# Mutations in a minibinder against a UPF0033 domain-containing protein

The target was a UPF0033 domain-containing protein.

Target sequence: MSDFKVAPDGLEVAAVLDAKGLSCPMPLLRTKKEIGKLKSGEILQVDGTDPGSRNDIPGWCERAGHEYLGEKEESGYISFFIKKG

Starting binder sequence: GVEVKEILKVIIAAIKEAIRKSKNDKVRRIILDIIDFAEEVLSDMDSDGDDDDDFEEFIIDIIEFLIRFYLSFLS

In silico complex, binder last:
Amino acid sequence: MSDFKVAPDGLEVAAVLDAKGLSCPMPLLRTKKEIGKLKSGEILQVDGTDPGSRNDIPGWCERAGHEYLGEKEESGYISFFIKKG
Amino acid sequence: GVEVKEILKVIIAAIKEAIRKSKNDKVRRIILDIIDFAEEVLSDMDSDGDDDDDFEEFIIDIIEFLIRFYLSFLS
């Protein structure tokens, strides 16, 4: 049973991080670095192919105080959307 | 601060040497990716020239992952 949160359409993102092809822990380390460059309330899109990110990114957002807006399945990768807290 | 940054540099050098001859190992590739990221973070720190607590947390996270994957590489 899949309970993955689906992101709303039409989000205006401030940055896109390409993490396709990267394995744990690189998507998360890169996400942490990129979100640090944004202002509170701005949205980061992370594109990744590591299936572990579907759990790692939401969990990290909760611990770090960011809002996880959800994911969108694409052709061959998943886009994750994070609002900086 | 400065001490954590220097510890990371020493760990990077030691691990690079230890894995130098290995090929086509998935864990070795992950270690190299972490090292590349660590060197990028260290370069950013040198450009800013300060002891940011956020960078210290980054360095500690990087060291922890390097140790975990290096131990996995040895097994």

All structures, and every judgement of whether a mutation strengthened, weakened or preserved binding, were computed rather than measured.

1. With aspartate 50 mutated to tyrosine, the binder was predicted to grip the target about as well as the starting design did. Asp50 lay in a binder loop and had no stable contact with the target, and the tyrosine only grazed the target's Lys33. So marginal a contact apparently added little, and the starting design was retained.

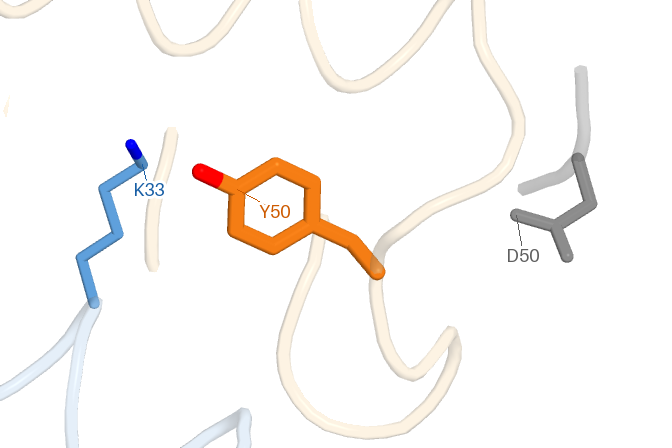
Aspartate 50 to tyrosine near target Lys33, with the old binder laid onto the new pose, the old side chain in gray, the new one in orange and the target residue in blue. Throughout, dashed lines are the polar contacts of just the one model drawn; the discussion ignores those that don't recur across predictions.

2. The predicted outcome of mutating aspartate 33 to lysine, phenylalanine 65 to histidine and phenylalanine 69 to methionine was a large loss of binding. In the starting design, Asp33 on the binder's second helix rested against target Met26. On the third helix, Phe65 covered target Pro25 and Leu29, and Phe69 also met Pro25. The variant could not be placed reliably on the target and was dropped. Altering so much of the cover over this nonpolar patch may have undone the fit, but no single mutation could be blamed.

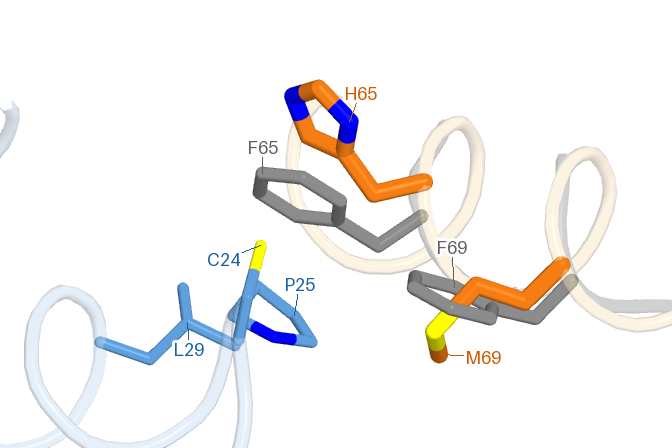
Phenylalanine 65 to histidine and phenylalanine 69 to methionine, laid onto the earlier design's pose beside target Cys24, Pro25 and Leu29.

3. After mutation of phenylalanine 37 to tyrosine, aspartate 44 to glycine and phenylalanine 65 to tyrosine, modelled binding moved sharply downward from the starting design. On the binder's second helix, Phe37 had sat among target Met26, Leu29, Arg30 and Lys33, and Asp44 had formed a salt bridge with that lysine. Binder Phe65 had lain over target Pro25 and Leu29. No dependable arrangement emerged for the variant, which was discarded. Burial of new hydroxyl groups, loss of a charge pair and loosening of the helix by glycine were all possible causes.

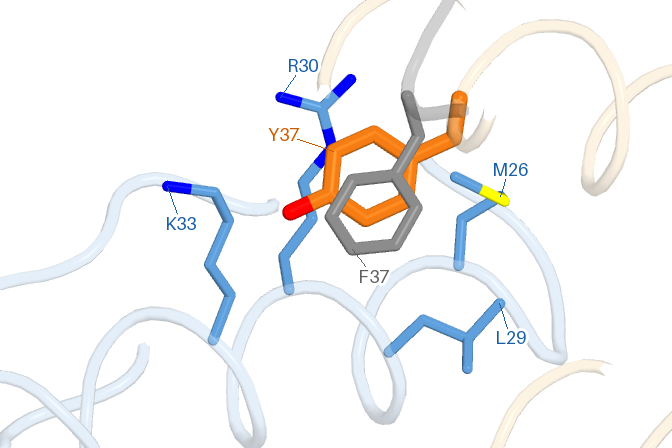
Phenylalanine 37 to tyrosine among target Met26, Leu29, Arg30 and Lys33.

4. With isoleucine 30 changed to threonine, the binder's computed grip was about the same as that of the starting design. Ile30, on the second helix, had leaned on target Ser23, whereas the smaller, more polar threonine just brushed target Cys24 and Pro25. This suggested that the position did not need a wholly hydrophobic side chain. The mutation was not adopted in this round.

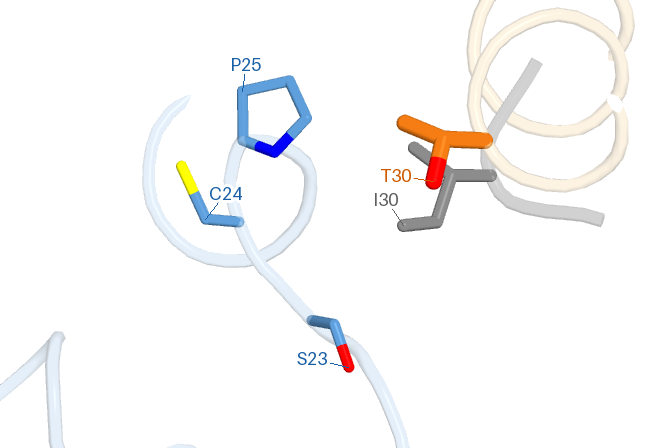
Isoleucine 30 to threonine beside target Ser23, Cys24 and Pro25.

5. The outcome of mutating phenylalanine 65 to threonine was a predicted gain in binding over the starting design. The ring on the binder's third helix had contacted target Pro25 and Leu29, while threonine kept only the contact with Pro25. One turn away, binder Asp61 now settled against target Lys32, with which it already formed a salt bridge. The smaller side chain may have let the helix sit more comfortably on the target. This variant became the best design so far.

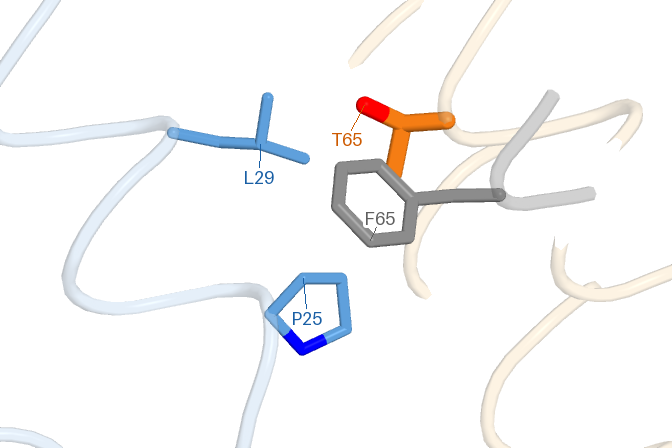
Phenylalanine 65 to threonine next to target Pro25 and Leu29.

6. Per the model, binding after mutation of valine 41 to glycine fell far below that of the best design so far. Val41, on the second helix, had pressed against target Lys33, which glycine scarcely reached. Binder Asp54 gained contact with target Gly36, as did binder Ile62 and Thr65 with target Leu29. However, binder Asp33 parted from target Met26, binder Phe58 from target Lys32, and binder Glu40 lost its salt bridge to target Lys33. Valine probably supported the lysine's hydrocarbon stem and kept the helix firmer than glycine could, and it was retained.

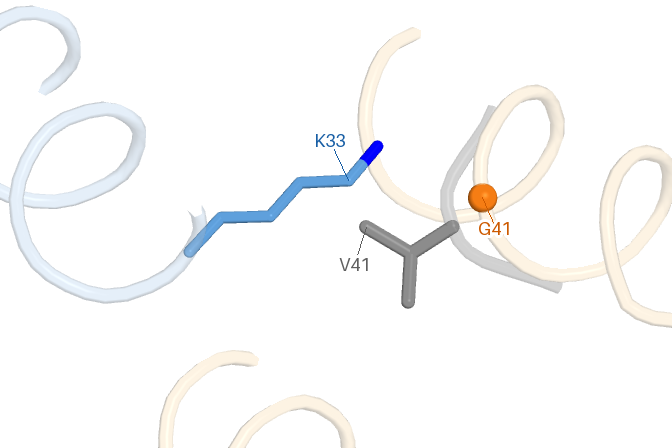
Valine 41 to glycine beside target Lys33.

7. With aspartate 33 mutated to glutamine, phenylalanine 37 to lysine and aspartate 61 to asparagine, the binder was predicted to hold the target far more weakly than the best design so far. Binder Asp33 had contacted target Met26, binder Phe37 had spanned the target helix from Met26 to Lys33, and binder Asp61 had paired with target Lys32. The variant's position was too uncertain for contacts to be read, and it was set aside. A new positive charge near target Arg30 and Lys33 and the removal of acidic groups were plausible but inseparable causes.

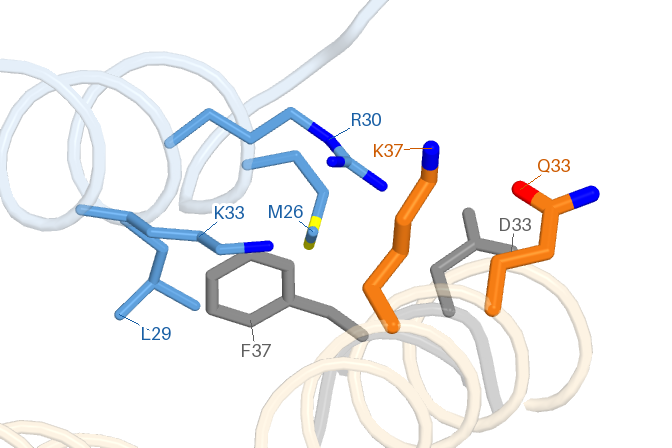
Phenylalanine 37 to lysine and aspartate 33 to glutamine, laid onto the earlier design's pose with target Met26, Leu29, Arg30 and Lys33.

8. The computed result of mutating isoleucine 30 to leucine was a loss of binding. In the best design so far, binder Ile30 only skimmed target Cys24 and Pro25, and leucine made similarly faint contact with Ser23 and Cys24. These contacts did not explain the loss. Because threonine had been tolerated, the position may have preferred a side chain branched next to the backbone, as threonine and isoleucine both are. Isoleucine stayed.

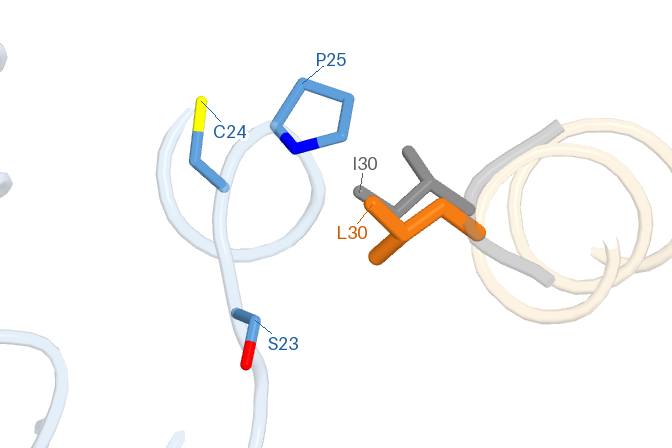
Isoleucine 30 to leucine near target Ser23, Cys24 and Pro25.

9. After mutation of isoleucine 59 to leucine, modelled binding moved neither appreciably up nor down from the best design so far. Neither side chain at this third-helix position made lasting contact with the target, so exchanging one hydrophobic isomer for the other presumably left the interface undisturbed. The mutation was not carried forward.

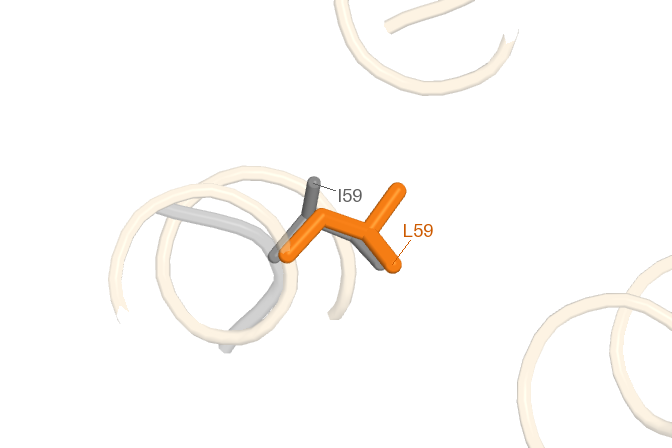
Isoleucine 59 to leucine, with no target residue close enough to be drawn.

10. With aspartate 44 changed to tryptophan, the binder was expected to grip the target far worse than the best design so far. Asp44 had formed a salt bridge with target Lys33, and the variant found no convincing placement. As the only mutation in the round, it showed that the position was sensitive, although the cause could have been the missing charge, the bulk of the indole ring or both. Aspartate was kept.

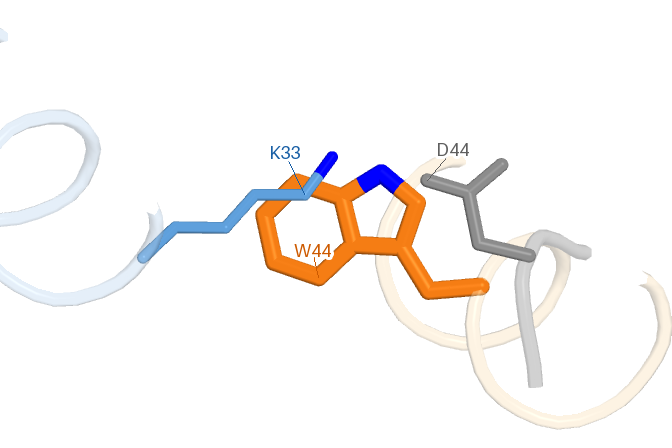
Aspartate 44 to tryptophan, laid onto the earlier design's pose beside target Lys33.

11. The outcome of mutating isoleucine 34 to methionine was a predicted loss of binding relative to the best design so far. Ile34, on the second helix, had nestled against target Pro25 and Leu29. Methionine contacted Pro25 and Met26 instead, and binder Asp61 no longer lay closely against target Lys32. The longer, more flexible chain probably fitted this nonpolar patch less well than the compact isoleucine, which was retained.

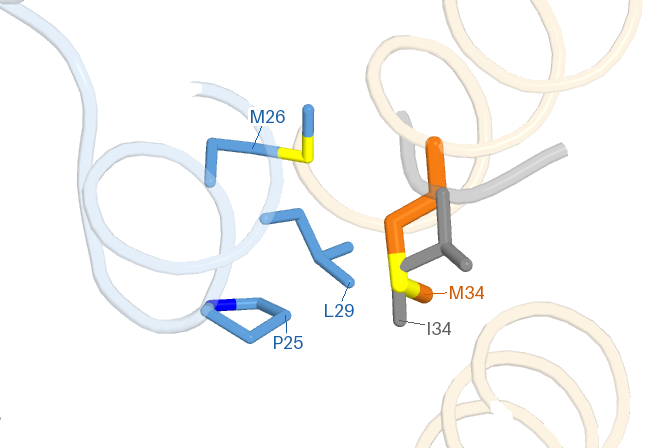
Isoleucine 34 to methionine among target Pro25, Met26 and Leu29.

12. According to the model, binding after mutation of phenylalanine 58 to leucine moved upward from the best design so far. Both side chains reached from the third helix to target Lys32 and Lys33, so the contacts alone did not account for the gain. Leucine may have fitted against the lysines' hydrocarbon stems more easily than a rigid ring. The variant, carrying Leu58 and Thr65, became the best design so far.

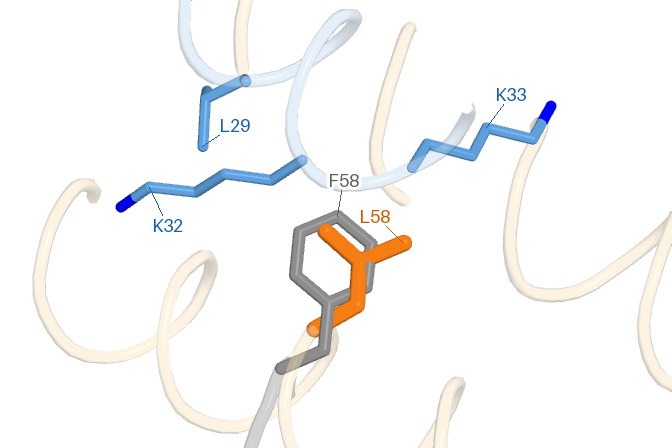
Phenylalanine 58 to leucine beside target Leu29, Lys32 and Lys33.

13. With glutamate 40 mutated to isoleucine, the binder's predicted grip was weaker than that of the best design so far. Glu40, on the second helix, had formed salt bridges with target Arg30 and Lys33, whereas isoleucine made no persistent contact. The loss most likely reflected the removal of a negative charge from this basic surface, and glutamate was kept.

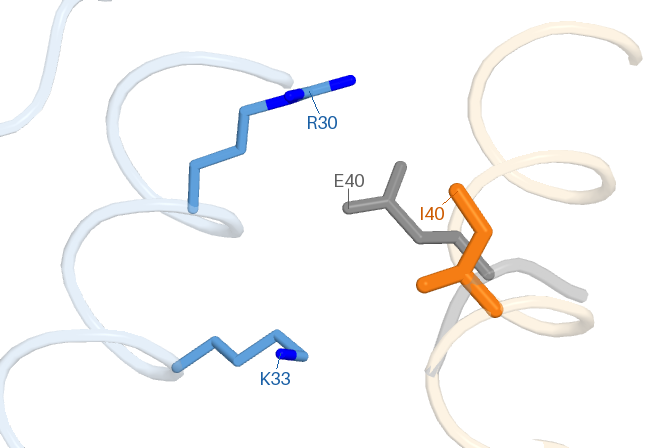
Glutamate 40 to isoleucine near target Arg30 and Lys33.

14. Mutating isoleucine 30 to valine, isoleucine 34 to arginine and glutamate 40 to aspartate gave a large computed loss of binding. In the best design so far, binder Ile30 grazed target Cys24 and Pro25, binder Ile34 rested on that proline, and binder Glu40 paired with target Arg30 and Lys33. The variant could not be positioned with any certainty and was rejected. A long, charged arginine would be ill suited to the nonpolar patch, but its effect could not be separated from that of the two shortened side chains.

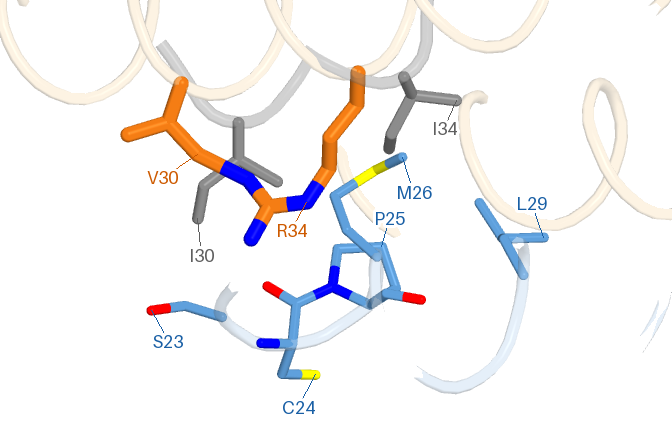
Isoleucine 34 to arginine and isoleucine 30 to valine, laid onto the earlier design's pose with target Ser23, Cys24, Pro25, Met26 and Leu29.

15. After mutation of isoleucine 34 to alanine, glutamate 40 to aspartate and leucine 58 to methionine, predicted binding dropped steeply from the best design so far. Binder Ala34 contacted target Met26 in place of Pro25. The shorter Asp40 kept the salt bridge to target Arg30 but not to Lys33, and Met58 kept contact with target Lys33 but not Lys32. Binder Asp61 gained a contact with target Leu29, apparently too little to compensate. The losses may have added up, and none of the mutations was kept.

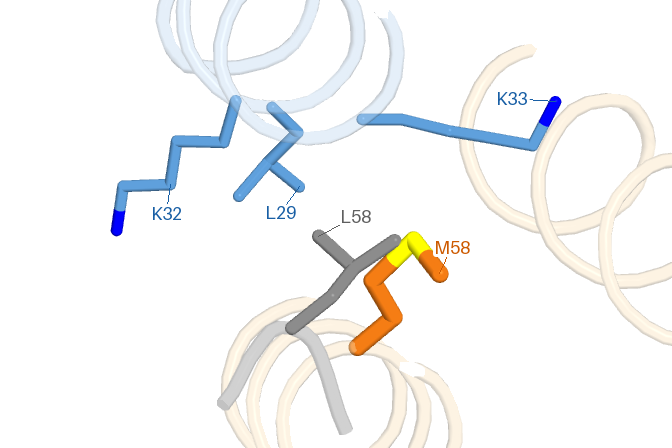
Leucine 58 to methionine beside target Leu29, Lys32 and Lys33.

16. With aspartate 54 changed to threonine, the binder was modelled as holding the target about as firmly as the best design so far. Both short side chains at this third-helix position only brushed target Gly36, which suggested that the aspartate's charge contributed little there. The design was left unchanged.

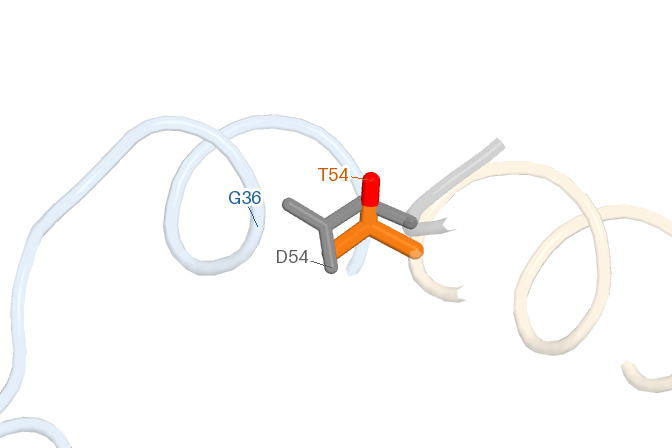
Aspartate 54 to threonine near target Gly36.

17. The predicted outcome of mutating glutamate 40 to arginine, aspartate 44 to glutamate and aspartate 54 to glutamate was a large loss of binding against the best design so far. Binder Arg40 had no stable contact where glutamate had paired with target Arg30 and Lys33. Binder Glu44 preserved the salt bridge to Lys33, while binder Glu54 lay more fully against target Gly36 and formed a new salt bridge with target Lys84. The contacts pointed to the charge reversal at position 40 as the likeliest cause, though it was not tested alone. The variant was dropped.

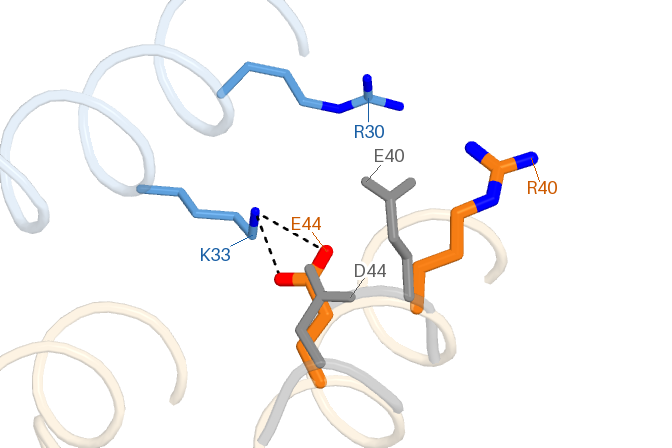
Glutamate 40 to arginine and aspartate 44 to glutamate beside target Arg30 and Lys33.

18. Per the model, binding after mutation of leucine 58 to serine moved far below that of the best design so far. Leucine had lain against target Lys32 and Lys33, but the small, polar serine hardly reached Lys33. Together with round 12, this suggested that the position needed moderate hydrophobic bulk and did not simply reward a smaller side chain. Leucine remained.

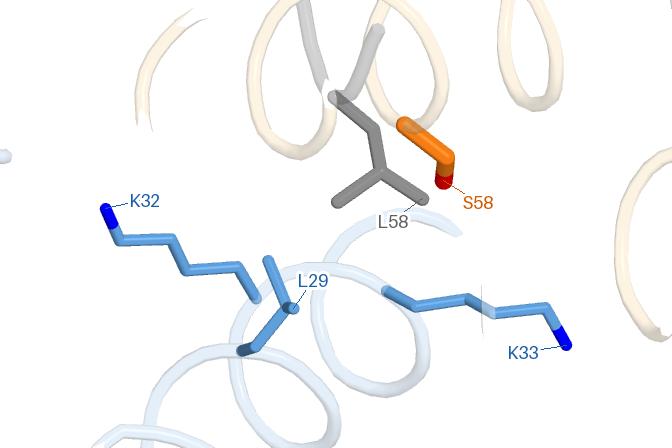
Leucine 58 to serine near target Leu29, Lys32 and Lys33.

19. With isoleucine 30 mutated to threonine, aspartate 54 to glutamate and phenylalanine 55 to tryptophan, the binder was predicted to grip the target better than the best design so far. Binder Thr30 skimmed target Cys24 and Pro25 as isoleucine had. Glu54, one methylene longer than aspartate, again made fuller contact with target Gly36 and a salt bridge with target Lys84. Next to it on the third helix, Trp55 grazed target Lys33, where phenylalanine had made no lasting contact. The added charge pair was a plausible source of the gain, but no variant isolated it. All three mutations were kept.

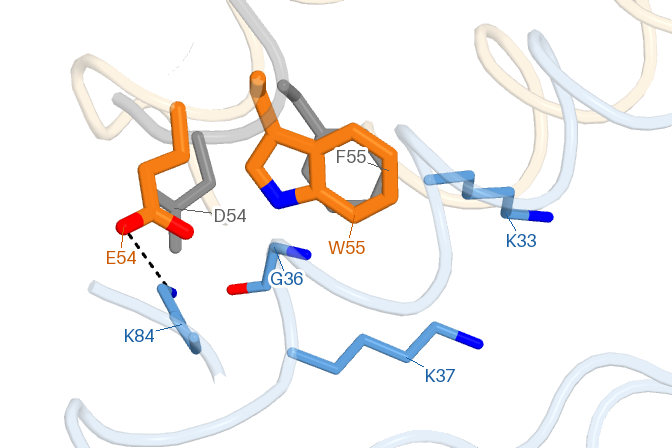
Aspartate 54 to glutamate and phenylalanine 55 to tryptophan with target Lys33, Gly36, Lys37 and Lys84.

The design from round 19 was the best overall, differing from the start by Thr30, Glu54, Trp55, Leu58 and Thr65. It was predicted to bind far better than the starting design, and its interface was modelled with confidence.

Final binder sequence: GVEVKEILKVIIAAIKEAIRKSKNDKVRRTILDIIDFAEEVLSDMDSDGDDDDEWEELIIDIIETLIRFYLSFLS

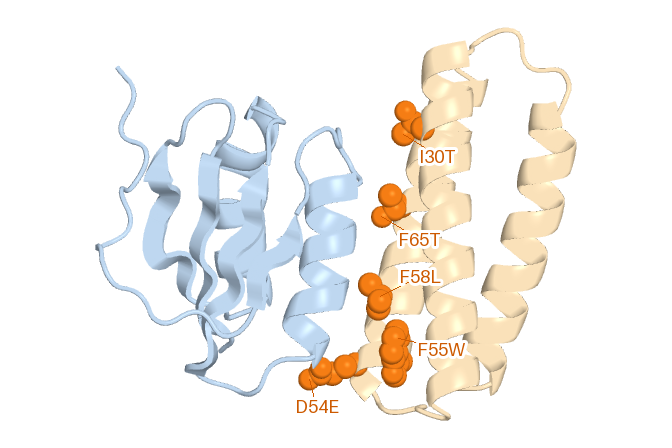
The whole final complex, with the target in pale blue, the binder in pale orange and the side chains that differ from the start as orange spheres.

Overall, the predictions favored a binder whose second and third helices matched both a nonpolar patch and a basic surface on the target. Over target Pro25, Met26 and Leu29, they favored compact Ile34 and aromatic Phe37 on the binder, with a small threonine in preference to phenylalanine at position 65. Binder Asp33 and Phe69 completed this cover, although they, like Phe37, were never mutated alone. Facing target Arg30, Lys32 and Lys33, the predictions favored acidic side chains at binder positions 40, 44 and 61, with the clearest evidence for Glu40 and Asp44, and the aliphatic Val41 and Leu58 against target Lys33. Glutamate at binder position 54 extended the charge pairing to target Lys84, though its separate benefit remained unproven.

The predictions disfavored replacing the binder's acids at 40 or 44 with hydrophobic residues, cutting Val41 down to glycine or Leu58 to serine, and placing methionine at 34 or leucine at 30. Every variant that introduced lysine or arginine on the binding face also fared far worse, always in combination with other mutations.